Substitutions in a nanobody against a bacterial CHC2 zinc finger domain

The target is a bacterial CHC2 zinc finger domain-containing protein, with this sequence: KSPIEEIIGEHVQLRNSGGGNLKGICPFHDEKSPSLSVSPPRGLYYCFGCQAGGDVTRFLRDIEHLDFSEAVERLASRANITLR

The starting binder is a nanobody, numbered sequentially along its chain: DVQLQASGGGSVQAGGSLRLSCVASQNIDDFIVMGWYRQVPGSQRERVALIFDYLEWYAGSVEGRFTISRDNAKNSIYLQMNNLKPEDSAVYYCRASRGRPYWGQGTQVTVSS

Here is the predicted structure of the unmutated complex.
């Protein structure tokens, strides 16, 4: 799995929507329809409901309320754990 | 630094078609999302159509009549507008985002009955 699929998948139940993209319910606003889209090949996500979007670092910054450096450290720590 | 040049607006009769074009000054693969918004005087800009990767989103009022598309080789997106109605009359704006939004100049679309 790509890093963005793994990380977003810990916060959002993702399902295949065909064509390689994944869908889920956006964690950044209140709605029950799956408006969040994730593109693993591009490493990007976008919510058609609330317009939140970006790369995995932006996702971590927004979901965990981290700054850029903290998000990068979280990703680096995770990569080391994954390689074990 | 990013420039978006929109074109293709004009006047048509109801039921007619127009094709809008938006050319970016950079590789459009660098943007998260691109799309078209429209605005009538006295109202806020409203989303018309968006494209994220290959996924397309449309406002309900235009679904089935408008088609957004992307041509990476020409750094362009397009809006094919079919079966136009007078309520589609507006200034249409191209928008691209990579966290920060960038807007093109508006192009006027006028649909007369």
């Amino acid at each position: 799995k790509s890093p963005i699929e793994e990380i977003i998948g810990e916060h959002v139940q993702l399902r295949n929507s065909g064509g390689g993209n994944l869908k889920g319910i956006c964690p950044f606003h209140d709605e029950k329809s799956p408006s969040l889209s994730v593109s693993p090949p591009r490493g990007l996500y976008y919510c058609f409901g609330c317009q939140a979007g970006g790369d995995v670092t932006r996702f971590l910054r927004d979901i965990e309320h981290l700054d850029f450096s903290e998000a990068v450290e979280r990703l680096a720590s995770r990569a080391n754990i994954t390689l074990r | 630094d990013v420039q978006l040049q929109a074109s293709g607006g004009g006047s048509v009769q109801a039921g007619g078609s127009l094709r809008l074009s938006c050319v970016a000054s950079q590789n459009i693969d660098d943007f998260i999302v691109m799309g078209w918004y429209r605005q009538v005087p006295g109202s806020q800009r409203e989303r018309v159509a968006l494209i994220f990767d290959y996924l397309e989103w449309y406002a309900g009022s235009v679904e089935g009549r408008f088609t957004i598309s992307r041509d990476n080789a020409k750094n362009s997106i397009y809006l094919q507008m079919n079966n136009l109605k007078p309520e589609d009359s507006a200034v249409y704006y191209c928008r691209a985002s990579r966290g920060r939004p960038y807007w093109g100049q508006g192009t006027q679309v006028t649909v007369s009955s």

Nothing here is measured in a lab: every structure and every outcome is a computed prediction.

Step 1. We begin with L50I and F52L in the binder's CDR2, and the modelled interface deteriorates sharply. In the starting design, L50 rests against the target's Y46 and F48, while F52 lies across target residues S37, S39, L44, Y45, Y46 and F48. The variant cannot be placed with confidence, so its contacts are unknown. A leucine may be unable to cover that surface as a flat ring does, but the two substitutions are not separated here.

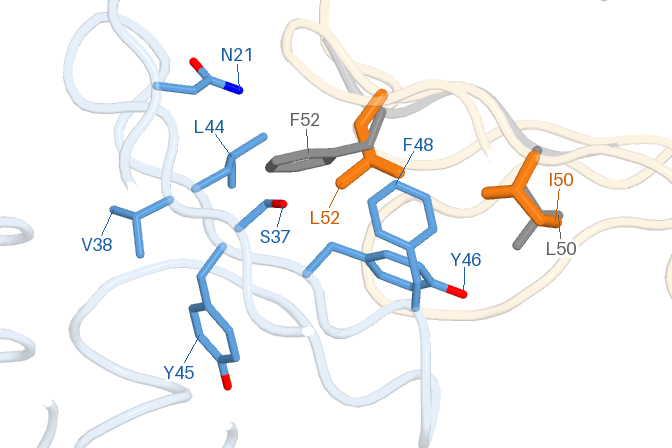
F52L and L50I, laid onto the earlier pose near target L44, Y46 and F48, with old side chains gray, new ones orange and target residues blue. Only one of the repeated predictions is pictured each time, with dashes for its possible hydrogen bonds; the discussion ignores those that don't recur across predictions.

Step 2. Returning to the starting design, we pair F52L with L55T, also in CDR2. This variant is expected to be a much weaker binder. L55 had leaned on the target's N21, and threonine is shorter and more polar. Again no reliable pose emerges. Since both variants so far share F52L, suspicion falls on the missing ring.

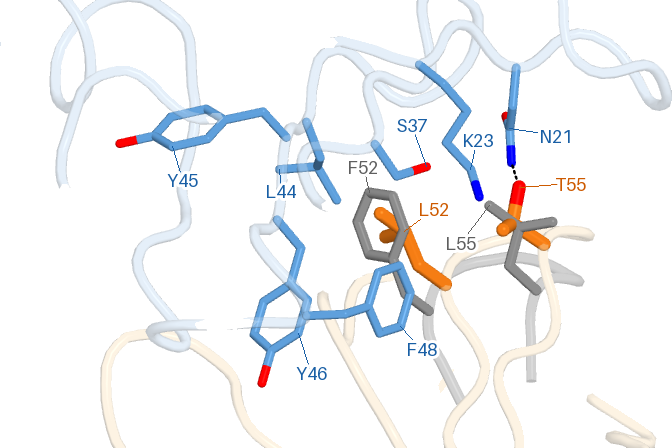
F52L and L55T, with target N21, S37, Y46 and F48.

Step 3. With D29Q in CDR1 and D53R and W57F in CDR2, the modelled interface deteriorates. Originally, D29 forms a backbone hydrogen bond to the target's R42, D53 hydrogen-bonds to target S39 and touches R42, and W57 packs against target F48. The new placement is uncertain. Removing two negative charges and adding a positive one near an arginine could be unfavorable, as could shrinking the ring at 57.

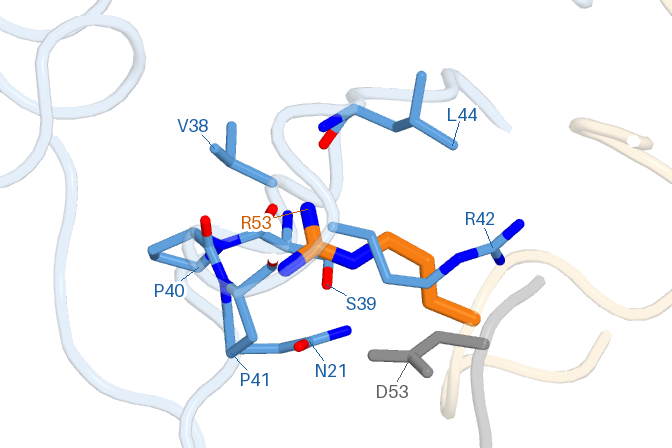
D53R, laid onto the earlier pose near target S39, R42 and L44.

Step 4. F31L, alone in CDR1, gives what is expected to be a weaker binder. F31 meets the target's R42 through a backbone hydrogen bond, which leucine could in principle also make, yet the variant has no trustworthy pose. The contacts do not explain this; perhaps the ring helps hold the loop in shape.

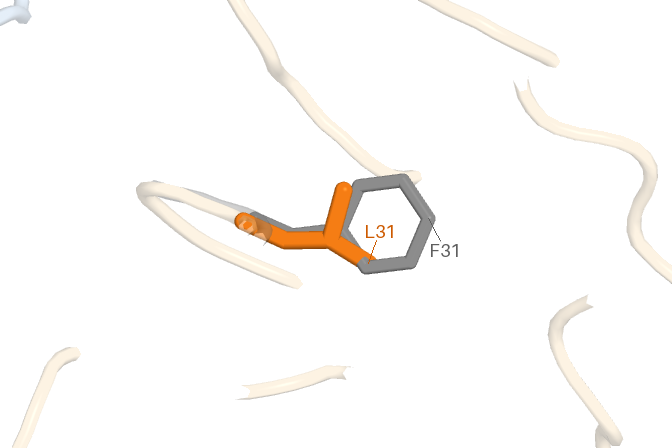
F31L, with no target residue close enough to be drawn.

Step 5. Next comes L50I by itself, and the modelled interface improves. Isoleucine touches the same target residues as leucine, Y46 and F48, so the gain may come from a subtle difference in how its branched side chain fits against their rings. This also points to F52L as the likely problem in step 1. The L50I design becomes the running best.

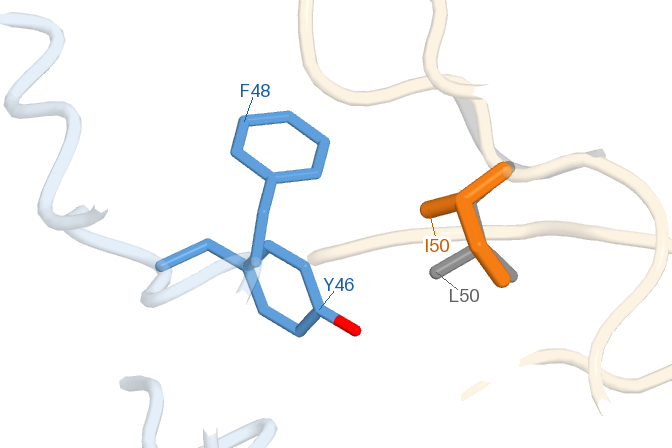
L50I, with target Y46 and F48.

Step 6. Add V33P in CDR1 and F52W in CDR2, and we have a design expected to be a far weaker binder. V33 had packed on the target's Y46, which F52 also touches as part of its broad footprint. No dependable pose remains. Tryptophan may be too bulky for that site, or proline may distort the backbone; we cannot tell which.

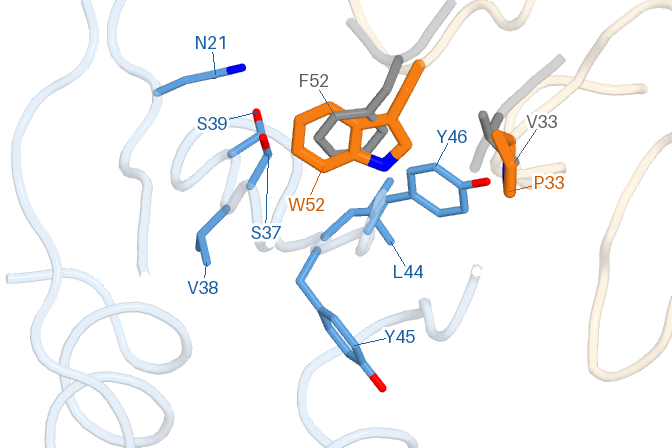
F52W and V33P, with target S37, S39, L44 and Y46.

Step 7. The modelled interface improves when Y54H and L55V enter CDR2 together. Like the tyrosine, H54 hydrogen-bonds to the backbone of the target's G18 and lies against G19 and N21. V55 keeps the contact with target F48 that L55 makes in the running best, while the binder's I32 loses touch with target G54. Smaller side chains may settle more easily here, though the contacts show no clear cause. Both substitutions are carried forward.

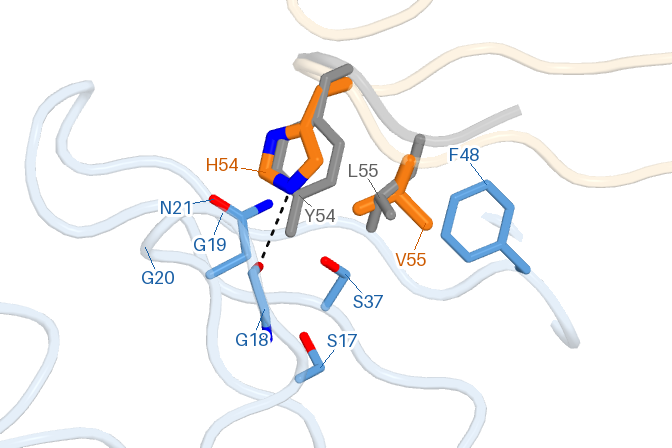
Y54H and L55V, with target G18, G19, N21 and F48.

Step 8. With I32L in CDR1, the modelled interface is essentially unchanged. Isoleucine touched only the target's L44, whereas leucine, which branches farther from the backbone, also reaches G53 and G54. Meanwhile the binder's I50 loses contact with target Y46, so gain and loss may cancel. The running best keeps I32.

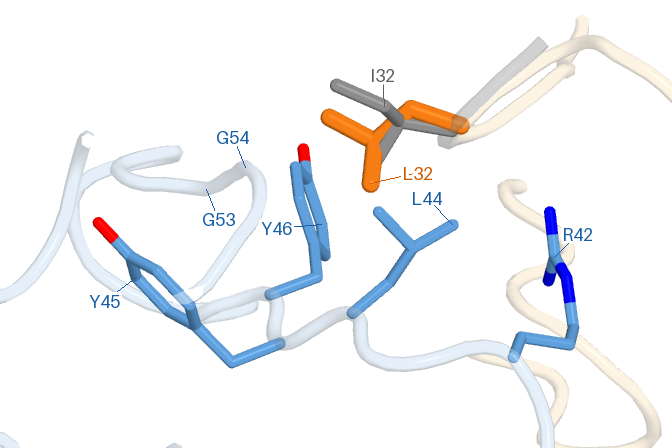
I32L, with target L44, Y46, G53 and G54.

Step 9. Now take F31K in CDR1 with H54R and V55Y in CDR2. The result is expected to be a much weaker binder. Before, F31 had its backbone bond to the target's R42, H54 sat against target G18, G19 and N21, and V55 touched target F48. Afterwards, the binder's position is unresolved. The added positive charges may be unwelcome on a surface bearing R42 and K23, and tyrosine may crowd position 55.

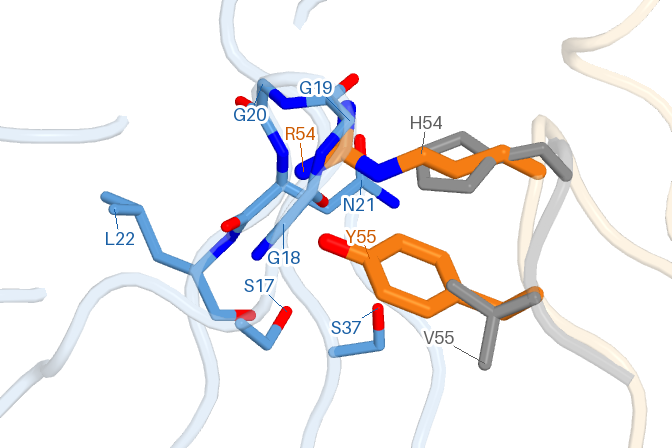
V55Y and H54R, laid onto the earlier pose near target G18, G19, N21 and S37.

Step 10. Combining I32L, I50L and V55D leaves the modelled interface about as it was. L32 reaches the target's Y46 and G53 as well as L44, while L50 keeps F48 but gives up Y46. D55 stays against F48 and adds a salt bridge to target K23 and a hydrogen bond to target S37. However, hydrogen bonds vanish from binder Y37, D53 and H54 to target Q51, N21 and G18, respectively. The polar contacts seem merely to be traded, and the running best stands.

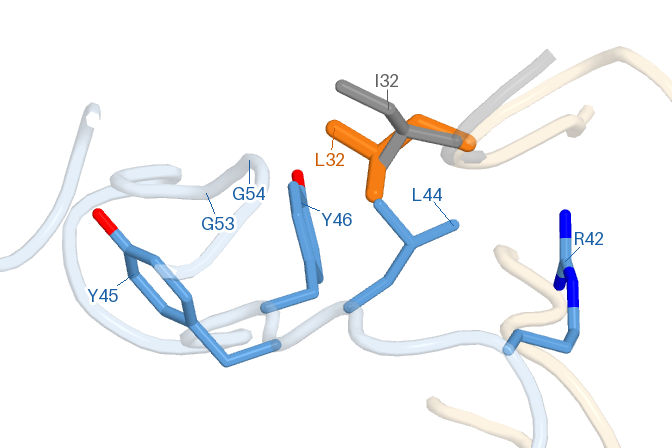
I32L, with target L44, Y46 and G53.

Step 11. We try I32L and I50L again, this time with Y58H in CDR2, and the design is expected to be a stronger binder. L32 again covers the target's L44, Y46 and G53, and L50 touches only F48. The binder's D53 gains packing against target S39 but loses its hydrogen bond to N21, and the bond from binder Y37 to target Q51 goes too. Neither tyrosine nor histidine at 58 makes steady contact, so any effect there is presumably indirect. Unlike step 10, this design retains V55 and the bond from H54 to target G18, which may matter. All three substitutions pass into the running best, restoring the original L50.

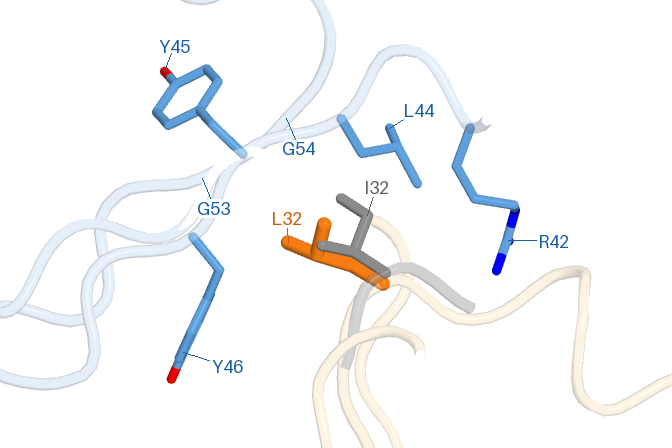
I32L, with target R42, L44, Y46 and G53.

Step 12. D29S and L32F, both in CDR1, make the modelled interface deteriorate markedly. S29 preserves the backbone hydrogen bond to the target's R42, although the negative charge is gone. F32 touches only target L44, losing Y46 and G53, and the binder's framework residue R47 picks up a contact with target Q51. A rigid ring may fit poorly where leucine fits well, but the lost charge could also contribute.

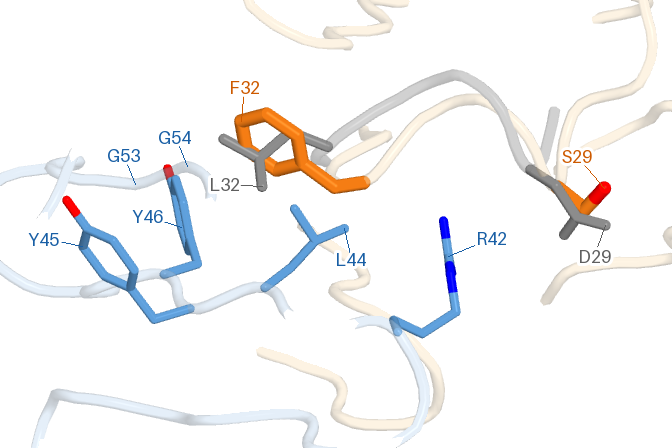
L32F and D29S, with target R42, L44, Y46 and G53.

Step 13. From W57L alone in CDR2, we get a design expected to be a far weaker binder. Leucine still touches the target's F48, and the binder's D53 even gains a contact with target R42. The likely difference is the quality of the packing: tryptophan offers F48 a broad aromatic face that leucine cannot match.

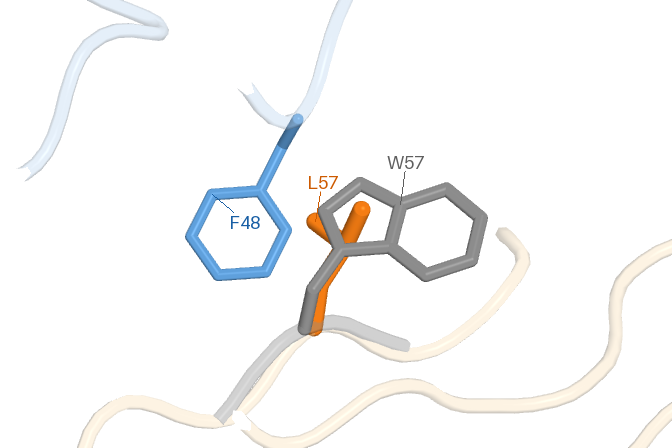
W57L, with target F48.

Step 14. V33I in CDR1 makes no appreciable difference to the modelled interface. Both residues pack against the target's Y46, and the binder's D53 gains a contact with target R42. The extra carbon appears to be tolerated without adding anything useful, so V33 stays.

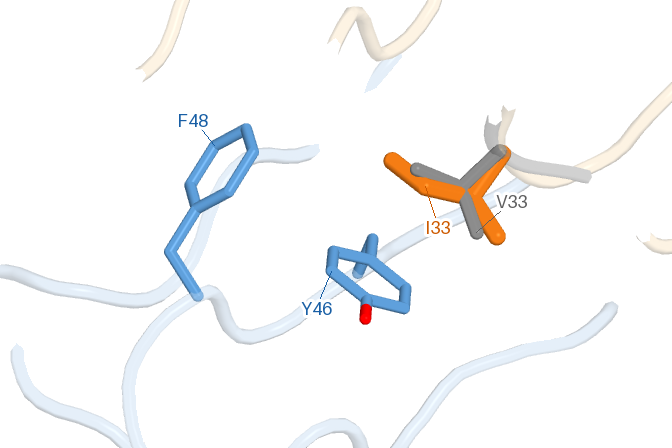
V33I, with target Y46 and F48.

Step 15. Under D29E and F31N in CDR1, plus V55E in CDR2, the modelled interface deteriorates. E29 keeps the backbone bond to the target's R42, and N31 makes one where F31 now only grazes it. V55 packed against target N21 and F48; E55 keeps F48, hydrogen-bonds to N21 and S37, and forms a salt bridge with K23. But binder L32 loses target Y46, and binder H54 loses its bond to target G18. As in step 10, an acid at 55 comes with losses nearby, though F31N may also cost something.

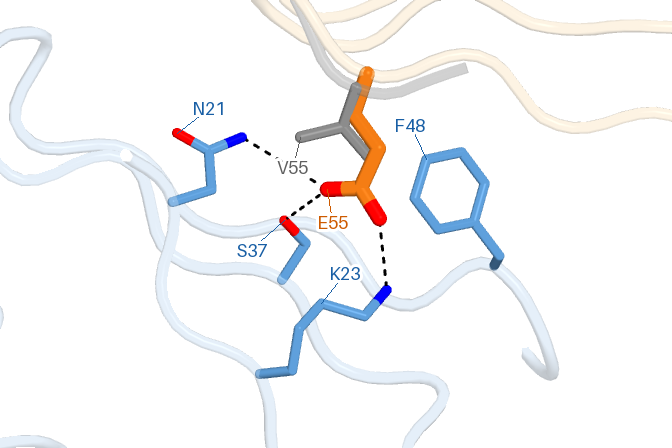
V55E, with target N21, K23, S37 and F48.

Step 16. With L32P in CDR1 and W57H and H58Y in CDR2, the design is expected to be a much weaker binder. P32 keeps the target's L44 but no longer reaches Y46 or G53. H57 still meets target F48, with a smaller, more polar ring, and position 58 again has no steady contact. The binder's D53 gains a contact with target R42. Reduced hydrophobic cover at 32 and 57 is a plausible cause, consistent with steps 12 and 13.

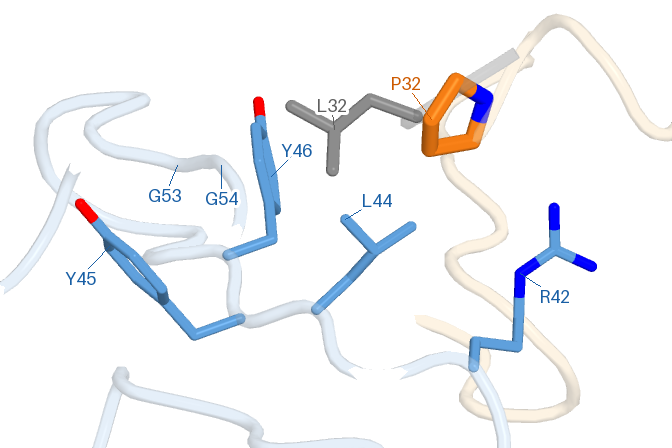
L32P, with target L44, Y46 and G53.

The best design overall is the one from step 11, which differs from the start by I32L, Y54H, L55V and Y58H. Its interface is predicted with confidence, and it is expected to be a far stronger binder than the starting nanobody. Its sequence is: DVQLQASGGGSVQAGGSLRLSCVASQNIDDFLVMGWYRQVPGSQRERVALIFDHVEWHAGSVEGRFTISRDNAKNSIYLQMNNLKPEDSAVYYCRASRGRPYWGQGTQVTVSS

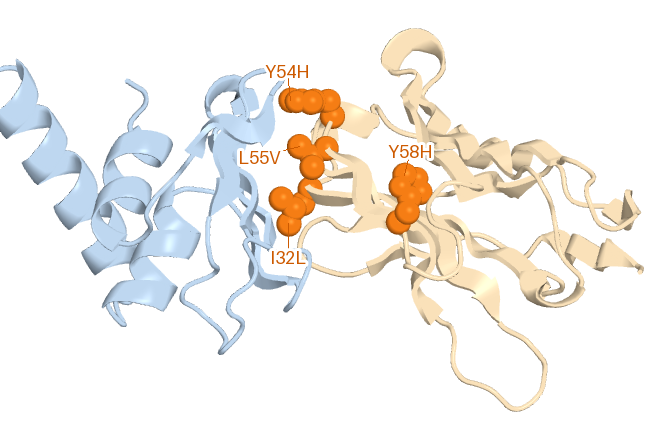
The whole final complex, with the target pale blue, the binder pale orange and the side chains that differ from the start as orange spheres.

So what does this target want? The predictions favor hydrophobic cover over its strand residues L44 and Y46 and the loop residue F48. On the binder, that means phenylalanine spanning the patch from position 52, tryptophan against F48 at 57, and aliphatic side chains around them: leucine at 32, valine or isoleucine at 33, and leucine or isoleucine at 50, depending on the neighbors.

At the rim, the predictions favor binder D53 hydrogen-bonding to target S39, H54 bonding to the backbone of target G18, and a compact valine at 55. Binder D29 and R47 add backbone hydrogen bonds with target R42 and F48. F31 is worth keeping despite its slight contact, and H58 belongs to the best combination without a demonstrated role of its own.

The clearest substitutions to avoid are leucine at 57 or 31, each unfavorable on its own. Evidence from combinations also argues against replacing F52, putting proline at 32 or 33 or phenylalanine at 32, and adding positive charge near the target's R42, which already has binder R70 close by. An acid at 55 can reach target K23, but neither design carrying that salt bridge is predicted to bind more strongly than the design it came from.